Substitutions in a minibinder against a transglycosylase

The target transglycosylase sequence: MTDLVKCDRCGTPFSIQTAGIRSTWSGDYMVQYFTCPGCHHRYQILTTDTELRQTVQQHKKIAAKIRMGKSKNFRPGTLKKYQAEMEKLEAEQKKRRDELMDKGNEILAQLGEE

The starting 82-residue minibinder: SKKEIDRDLMKIVIAEVRKKAKKALKLKRKAKGDSPKARFALSMYNAVMKEMEEMVDLYTLQLGDPKFKKEMEDILEEVDAQ

Modelled complex:
């Protein structure tokens, strides 16, 4: 059963699947968003830059080390080291995500001013 | 609301990741051997995996939902296991 979201600006109920997730690039930044079909307001989902996108590979590498450590019974100190590295990386990712929010809103505000 | 938006986004992203996972598994089967066709399939497999892993990582970060994270991890493990 598909639940509808309600636009907090105009009250129009809609599904994001029908509205569609769209991407726009502005230089090094990429913004994903969807648009209310009633009032045409653009809702930011996420914004990334090269730095944030590069952390995806770092995250993958550390995750693989943690999986290997669990499966091969690495010493507890070694596994804790990898888990601490992951926590640090995820905190850095959250911080960068939050730093990019205002830039993403600026980019969306510049699209199709009508 | 934010809660309704996140719920709808999770459904959309899960469906898209599962679609990419099916494509990746088909490519993985074609990538067996050392023929030119197998090498091309391997290249396409790596590209699909990169796209899928980026989507998984960024949306897991954005949504912050433990069940979504678990489902993403399960899909990736399924592709790796086959």
């Amino acid at each position: 059963m598909t639940d509808l979201v309600k636009c907090d600006r105009c009250g129009t109920p809609f599904s994001i699947q029908t509205a569609g997730i769209r991407s726009t690039w502005s230089g090094d930044y990429m913004v994903q968003y969807f648009t209310c079909p009633g009032c045409h307001h653009r809702y930011q989902i996420l914004t990334t830059d090269t730095e944030l996108r590069q952390t995806v590979q770092q995250h993958k590498k550390i995750a693989a080390k943690i999986r290997m450590g669990k499966s091969k019974n690495f010493r507890p100190g070694t596994l804790k080291k990898y888990q601490a590295e992951m926590e640090k990386l995820e905190a850095e990712q959250k911080k960068r995500r939050d730093e990019l929010m205002d830039k993403g809103n600026e980019i969306l505000a510049q699209l199709g001013e009508e | 609301s934010k809660k309704e938006i996140d719920r709808d986004l999770m459904k959309i992203v899960i469906a898209e990741v599962r679609k990419k996972a099916k494509k990746a598994l088909k490519l993985k089967r074609k990538a067996k051997g050392d023929s030119p066709k197998a090498r091309f399939a391997l290249s396409m497999y790596n590209a699909v995996m990169k796209e899928m892993e980026e989507m998984v990582d960024l949306y897991t970060l954005q949504l912050g939902d433990p069940k979504f994270k678990k489902e993403m991890e399960d899909i990736l493990e399924e592709v790796d296991a086959q």

The binder's first helix lies against a largely hydrophobic patch formed by target V5, I16, I21 and F34. Its second helix crosses target strand residues I45 and L46 and meets a helical surface, where target L52 and V56 are bordered by H59, K60, Q93, K94 and R97. All structures and outcomes here are computed rather than measured, with each substitution judged by how a predictive model rates the interface.

We begin with Q62->F in the binder's second helix, where glutamine hydrogen-bonds to the backbone of target I45. The mutant is predicted to bind better and becomes the baseline. The ring lies against target L46, L52, R97 and M101, and burying that surface probably outweighs the lost hydrogen bond.

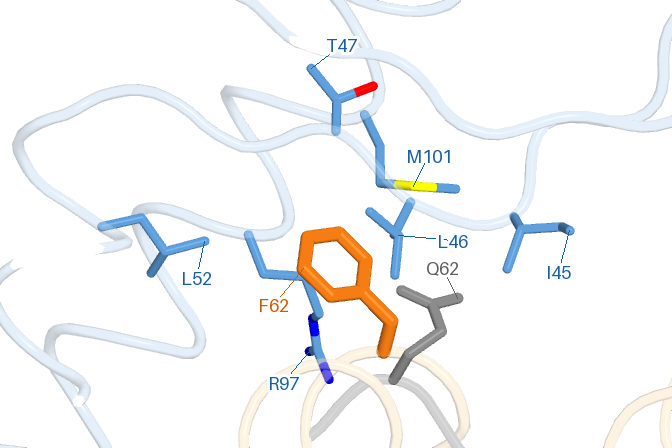
Q62->F near target I45, L46, L52, R97 and M101, with the old side chain gray, the new one orange and target residues blue. Each close-up shows one of several predicted models, with close polar atoms joined by dashes; a bond that most other predictions lack is treated as absent in the text.

Next come I5->E and L61->Q. The isoleucine touches target V5, F34 and Y43, and the leucine touches target L52, Q93, K94 and R97. The pair is predicted to be deleterious and is dropped. The binder shifts, E5 finds no stable partner, and Q61 moves toward target V56 and H59. Lost hydrophobic packing at either position could be responsible.

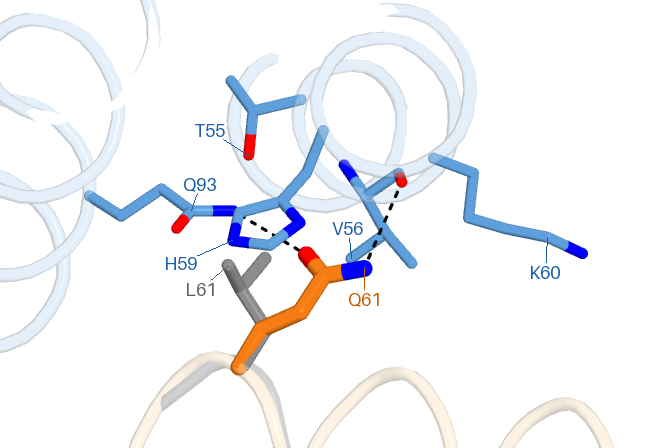
L61->Q near target V56, H59 and Q93, with the old binder superposed on the new pose.

M49->F changes a second-helix residue that has no lasting contact with the target. It is predicted to be neutral, and the baseline stands. The phenylalanine does not engage the target either, which would explain the indifference.

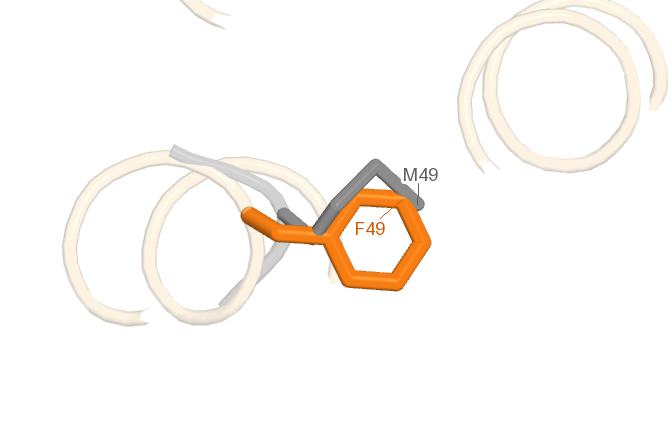
M49->F, with no target residue near enough to draw.

Y59->M replaces a tyrosine that hydrogen-bonds to target Q32 and rests on target I45 and L46. The substitution is predicted to be tolerated but is not kept. Methionine retains only the contact with target I45, suggesting that the ring and hydroxyl are dispensable.

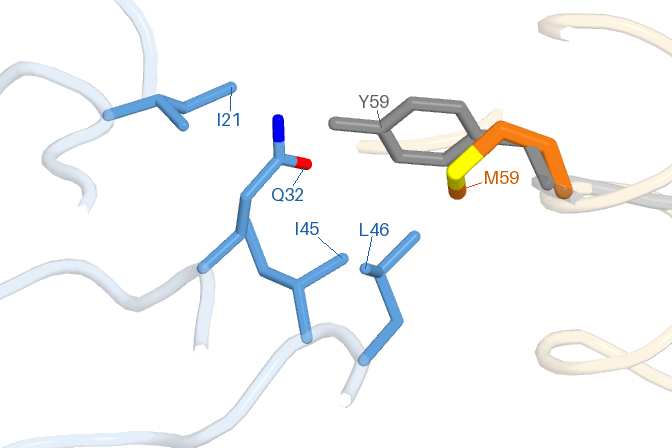
Y59->M beside target I21, Q32, I45 and L46.

M49->F now returns together with D57->I, which replaces a second-helix aspartate lying against target V56. This mutant is expected to be a stronger binder, and both substitutions enter the baseline. I57 covers target V56 and H59, F49 reaches target R67, and binder E53 and E54 pair with target R67 and K60 respectively. Since M49->F alone makes no difference, a nonpolar partner for the valine is the likelier cause, though F49 may contribute in this setting.

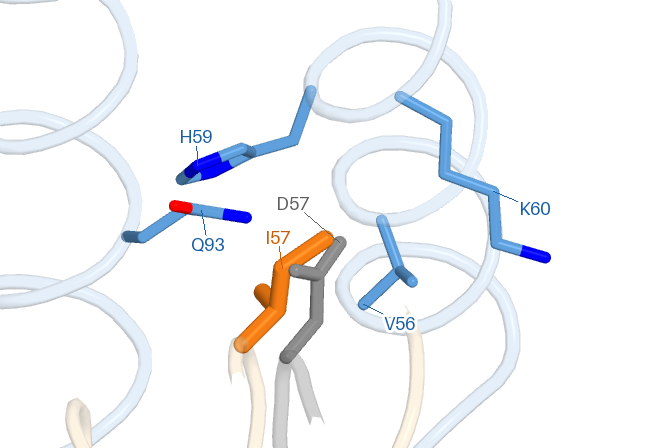
D57->I beside target V56, H59, K60 and Q93.

I57->E and F62->N alter both that isoleucine and the ring seated among target L46, T47, L52, R97 and M101. The mutant is predicted to bind far worse and is discarded. E57 hydrogen-bonds to target H59, and N62 to the backbone of target I45, but these bonds apparently cannot repay the cost of stripping water from polar groups and losing nonpolar contact.

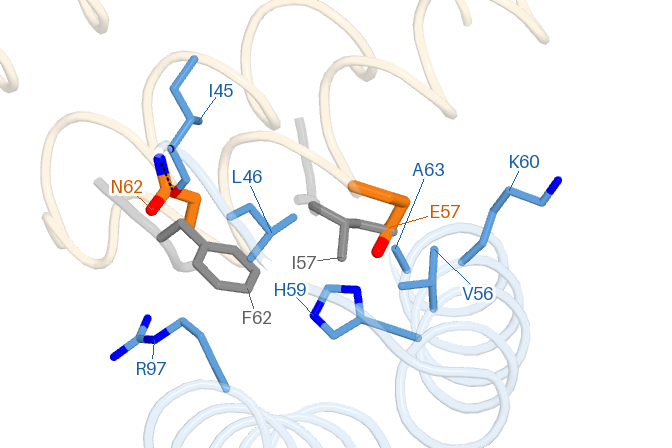
F62->N and I57->E with target I45, L46, V56, H59, K60 and R97.

F62->E removes the same ring while leaving I57 alone. It is predicted to be severely damaging, so phenylalanine stays. The glutamate forms a salt bridge with target R97, which seems a poor exchange for the ring's broad packing.

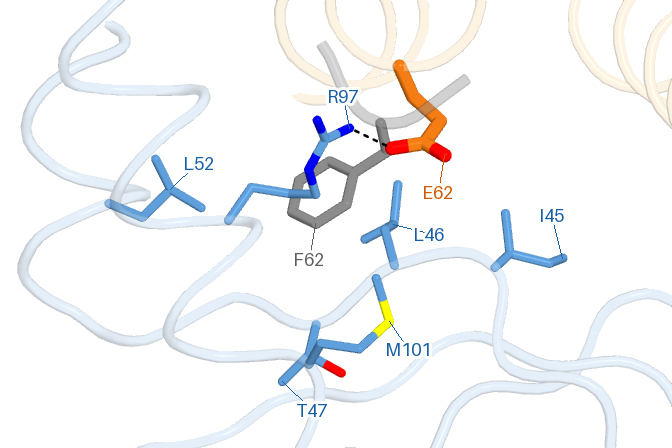
F62->E among target L46, T47, L52, R97 and M101.

Another mutant trims the ring away with F62->A and adds K50->D, at a second-helix lysine that only grazes target K60. The combination is predicted to be beneficial and becomes the baseline. D50 forms a salt bridge with target K60, A62 sits against target I45 and L46, and binder L58 and L61 also close onto target L46. Both the charge reversal and the repacking are plausible contributors, but neither substitution is tested alone.

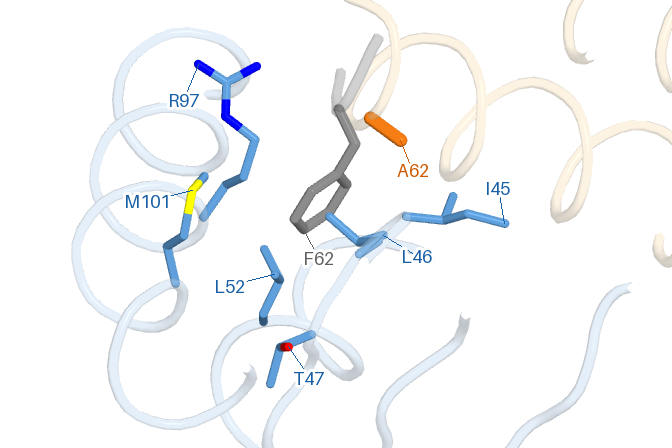
F62->A among target I45, L46, L52, R97 and M101.

In the third helix, L76->M changes a residue that just brushes target R67. Predicted binding is essentially unchanged, and leucine stays. Methionine is equally peripheral, so it presumably has little to add.

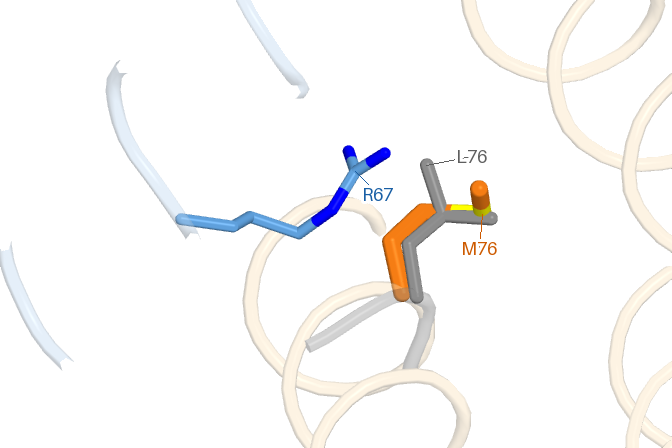
L76->M near target R67.

A62->E replaces the alanine on target I45 and L46, while G64->D changes a loop residue with no steady partner. Together they are predicted to be neutral and are not adopted. E62 still touches target I45, and D64 forms a salt bridge with target K94. That bridge might offset a cost at position 62, since binder L58 and L61 both leave target L46.

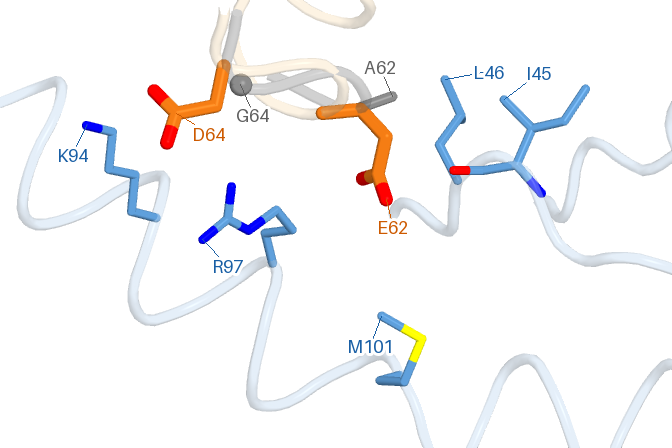
A62->E and G64->D with target I45, L46, K94 and R97.

L9->N changes a first-helix leucine on target I45, and D80->P changes a third-helix aspartate paired with target R67. This is expected to be a much weaker binder and is set aside. N9 touches target F34 instead, P80 makes no steady contact, and the first helix loses hydrogen bonds to the target backbone. Proline may also disturb its helix, so either substitution could be at fault.

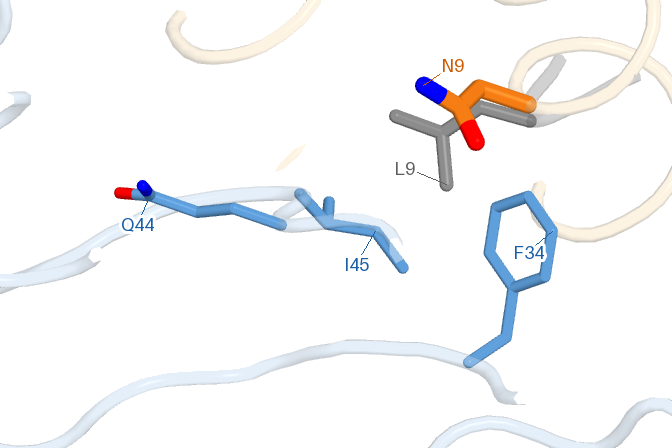
L9->N near target F34, Q44 and I45, with the old binder superposed on the new pose.

D50->E lengthens the acid paired with target K60, and A62->E again replaces the alanine on target I45 and L46. The mutant is predicted to bind worse, leaving the baseline in place. E50 keeps its salt bridge and E62 gains one with target R97, but binder E54 loses target K60 and the two leucines again leave target L46. The new charge pair seems not to cover these losses.

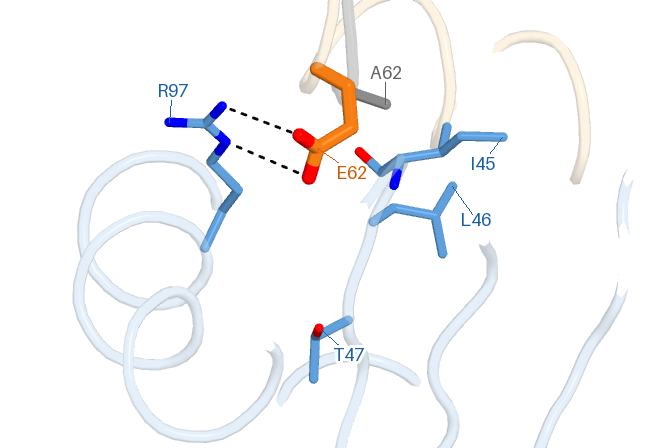
A62->E beside target I45, L46, T47 and R97.

A62->L puts a larger hydrophobe in that same spot, while E4->D shortens a first-helix glutamate that touches target V5 and hydrogen-bonds to the backbone of target K6. The pair is predicted to be deleterious and is not kept. D4 scarcely reaches target V5, and L62 contacts only target I45. Either lost reach at position 4 or poorer packing around position 62 could explain this.

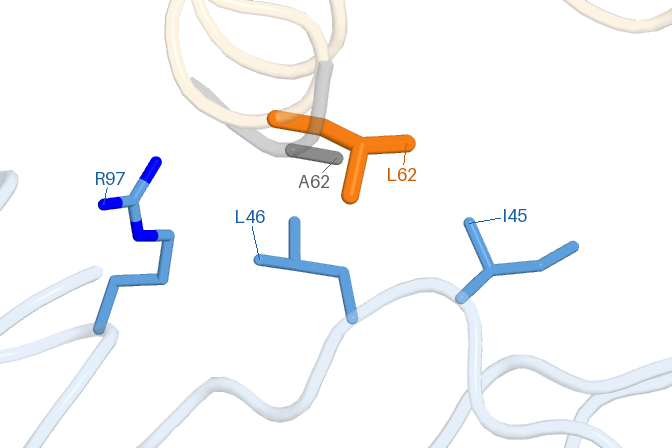
A62->L beside target I45, L46 and R97.

E4->F replaces the same glutamate, and E54->M removes another that lies on target V56 and pairs with target K60. A weaker binder is expected, so both glutamates stay. F4 keeps the contact with target V5 without the hydrogen bond, and M54 makes only glancing contact. The likely cost is giving up polar interactions without gaining packing.

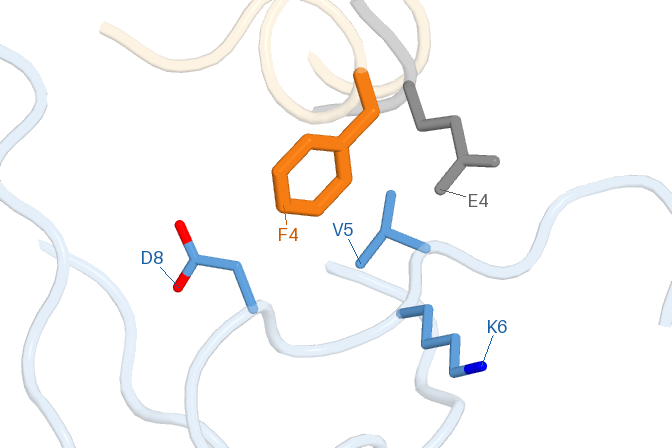
E4->F near target V5, K6 and D8.

K2->R changes a first-helix residue at the fringe of target D8, and I57->H replaces the isoleucine on target V56 and H59. The combination is predicted to be damaging and is dropped. R2 remains marginal, while H57 keeps both contacts and adds a hydrogen bond to target Q93. The contacts offer no clear explanation, although histidine is more polar and binder E4 loses its hydrogen bond.

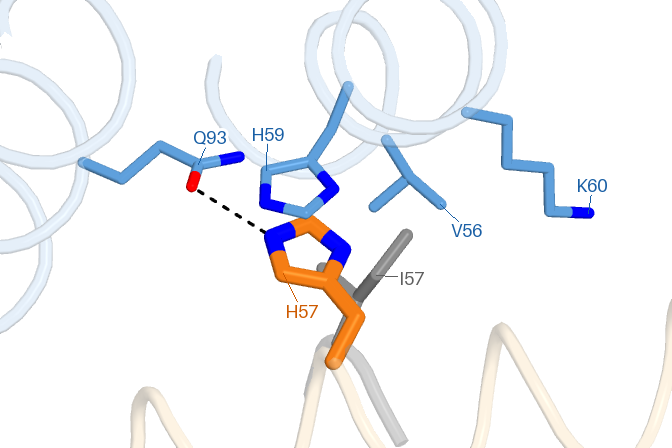
I57->H beside target V56, H59, K60 and Q93.

E54->L removes the acid on target V56 and K60, while L61->A truncates the leucine nestled among target L46, L52, Q93, K94 and R97. The mutant is predicted to bind far worse and is discarded. The pose shifts, leaving L54 on target R53 and A61 on target E90 and Q93. Losing a hydrophobic anchor and a salt bridge together probably lets the binder slide.

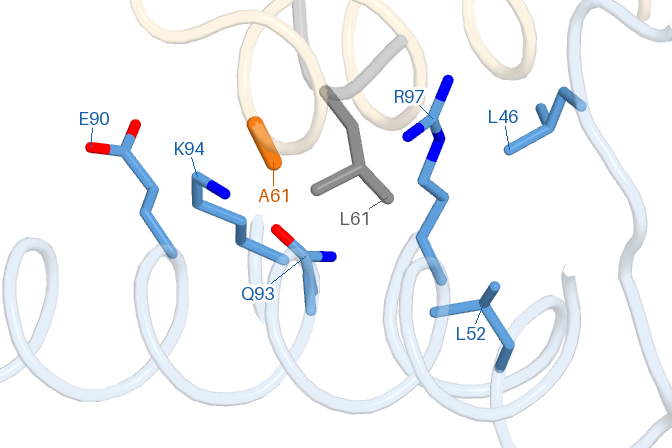
L61->A near target L46, L52, E90, Q93, K94 and R97, with the old binder superposed on the new pose.

L61->M gives that same site a more flexible side chain. It is predicted to be tolerated, though the baseline keeps leucine. Methionine still reaches target L52, Q93 and R97, and its backbone still hydrogen-bonds to the arginine, so comparable nonpolar bulk appears sufficient.

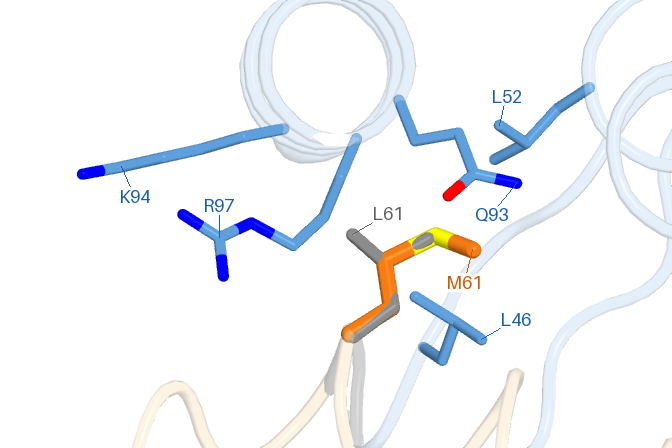
L61->M among target L46, L52, Q93, K94 and R97.

I12->Y enlarges a first-helix residue resting on target I16 and Q17. The effect is predicted to be neutral, and isoleucine stays. Tyrosine also reaches target I21, but binder E4 loses its hydrogen bond, and the two changes may cancel.

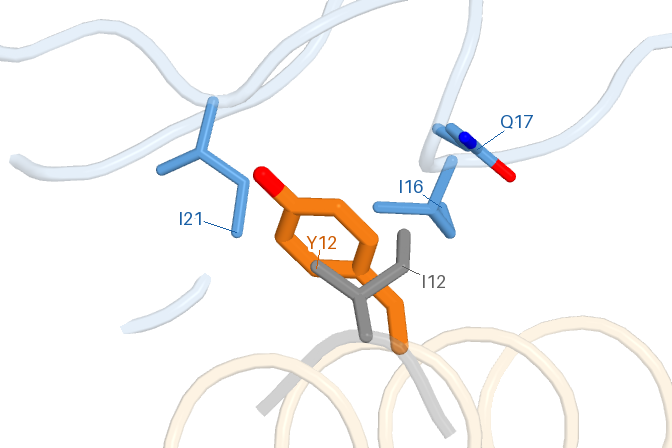
I12->Y beside target I16, Q17 and I21.

The best design carries M49->F, K50->D, D57->I and Q62->A, and is predicted to bind far better than the start. Its sequence is: SKKEIDRDLMKIVIAEVRKKAKKALKLKRKAKGDSPKARFALSMYNAVFDEMEEMVILYTLALGDPKFKKEMEDILEEVDAQ

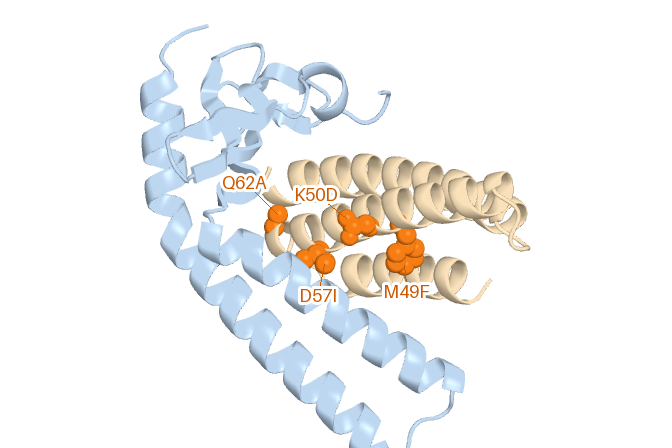
The final complex, with the target pale blue, the binder pale orange and side chains that differ from the start as orange spheres.

Against this target, the predictions favor a hydrophobic face on the binder's second helix: isoleucine at 57 over target V56 and H59, leucine or methionine at 61 against target L52 and R97, and tyrosine or methionine at 59 on target I45. Position 62 depends on context. Phenylalanine outperforms glutamine and glutamate, alanine does best in company with D50, and leucine falls short when paired with D4.

Around that face, the favored design sets acids at 50 and 54 against target K60, and at 53 and 80 against target R67. Its first helix keeps E4 within reach of the target backbone, and I5 and L9 on the nonpolar strands. Positions 12 and 76 tolerate the replacements tried. Although much of the evidence comes from paired substitutions, the predictions argue against making 5, 9, 57 or 61 polar, shrinking 61, removing the flanking acids, or trading good packing for a single salt bridge.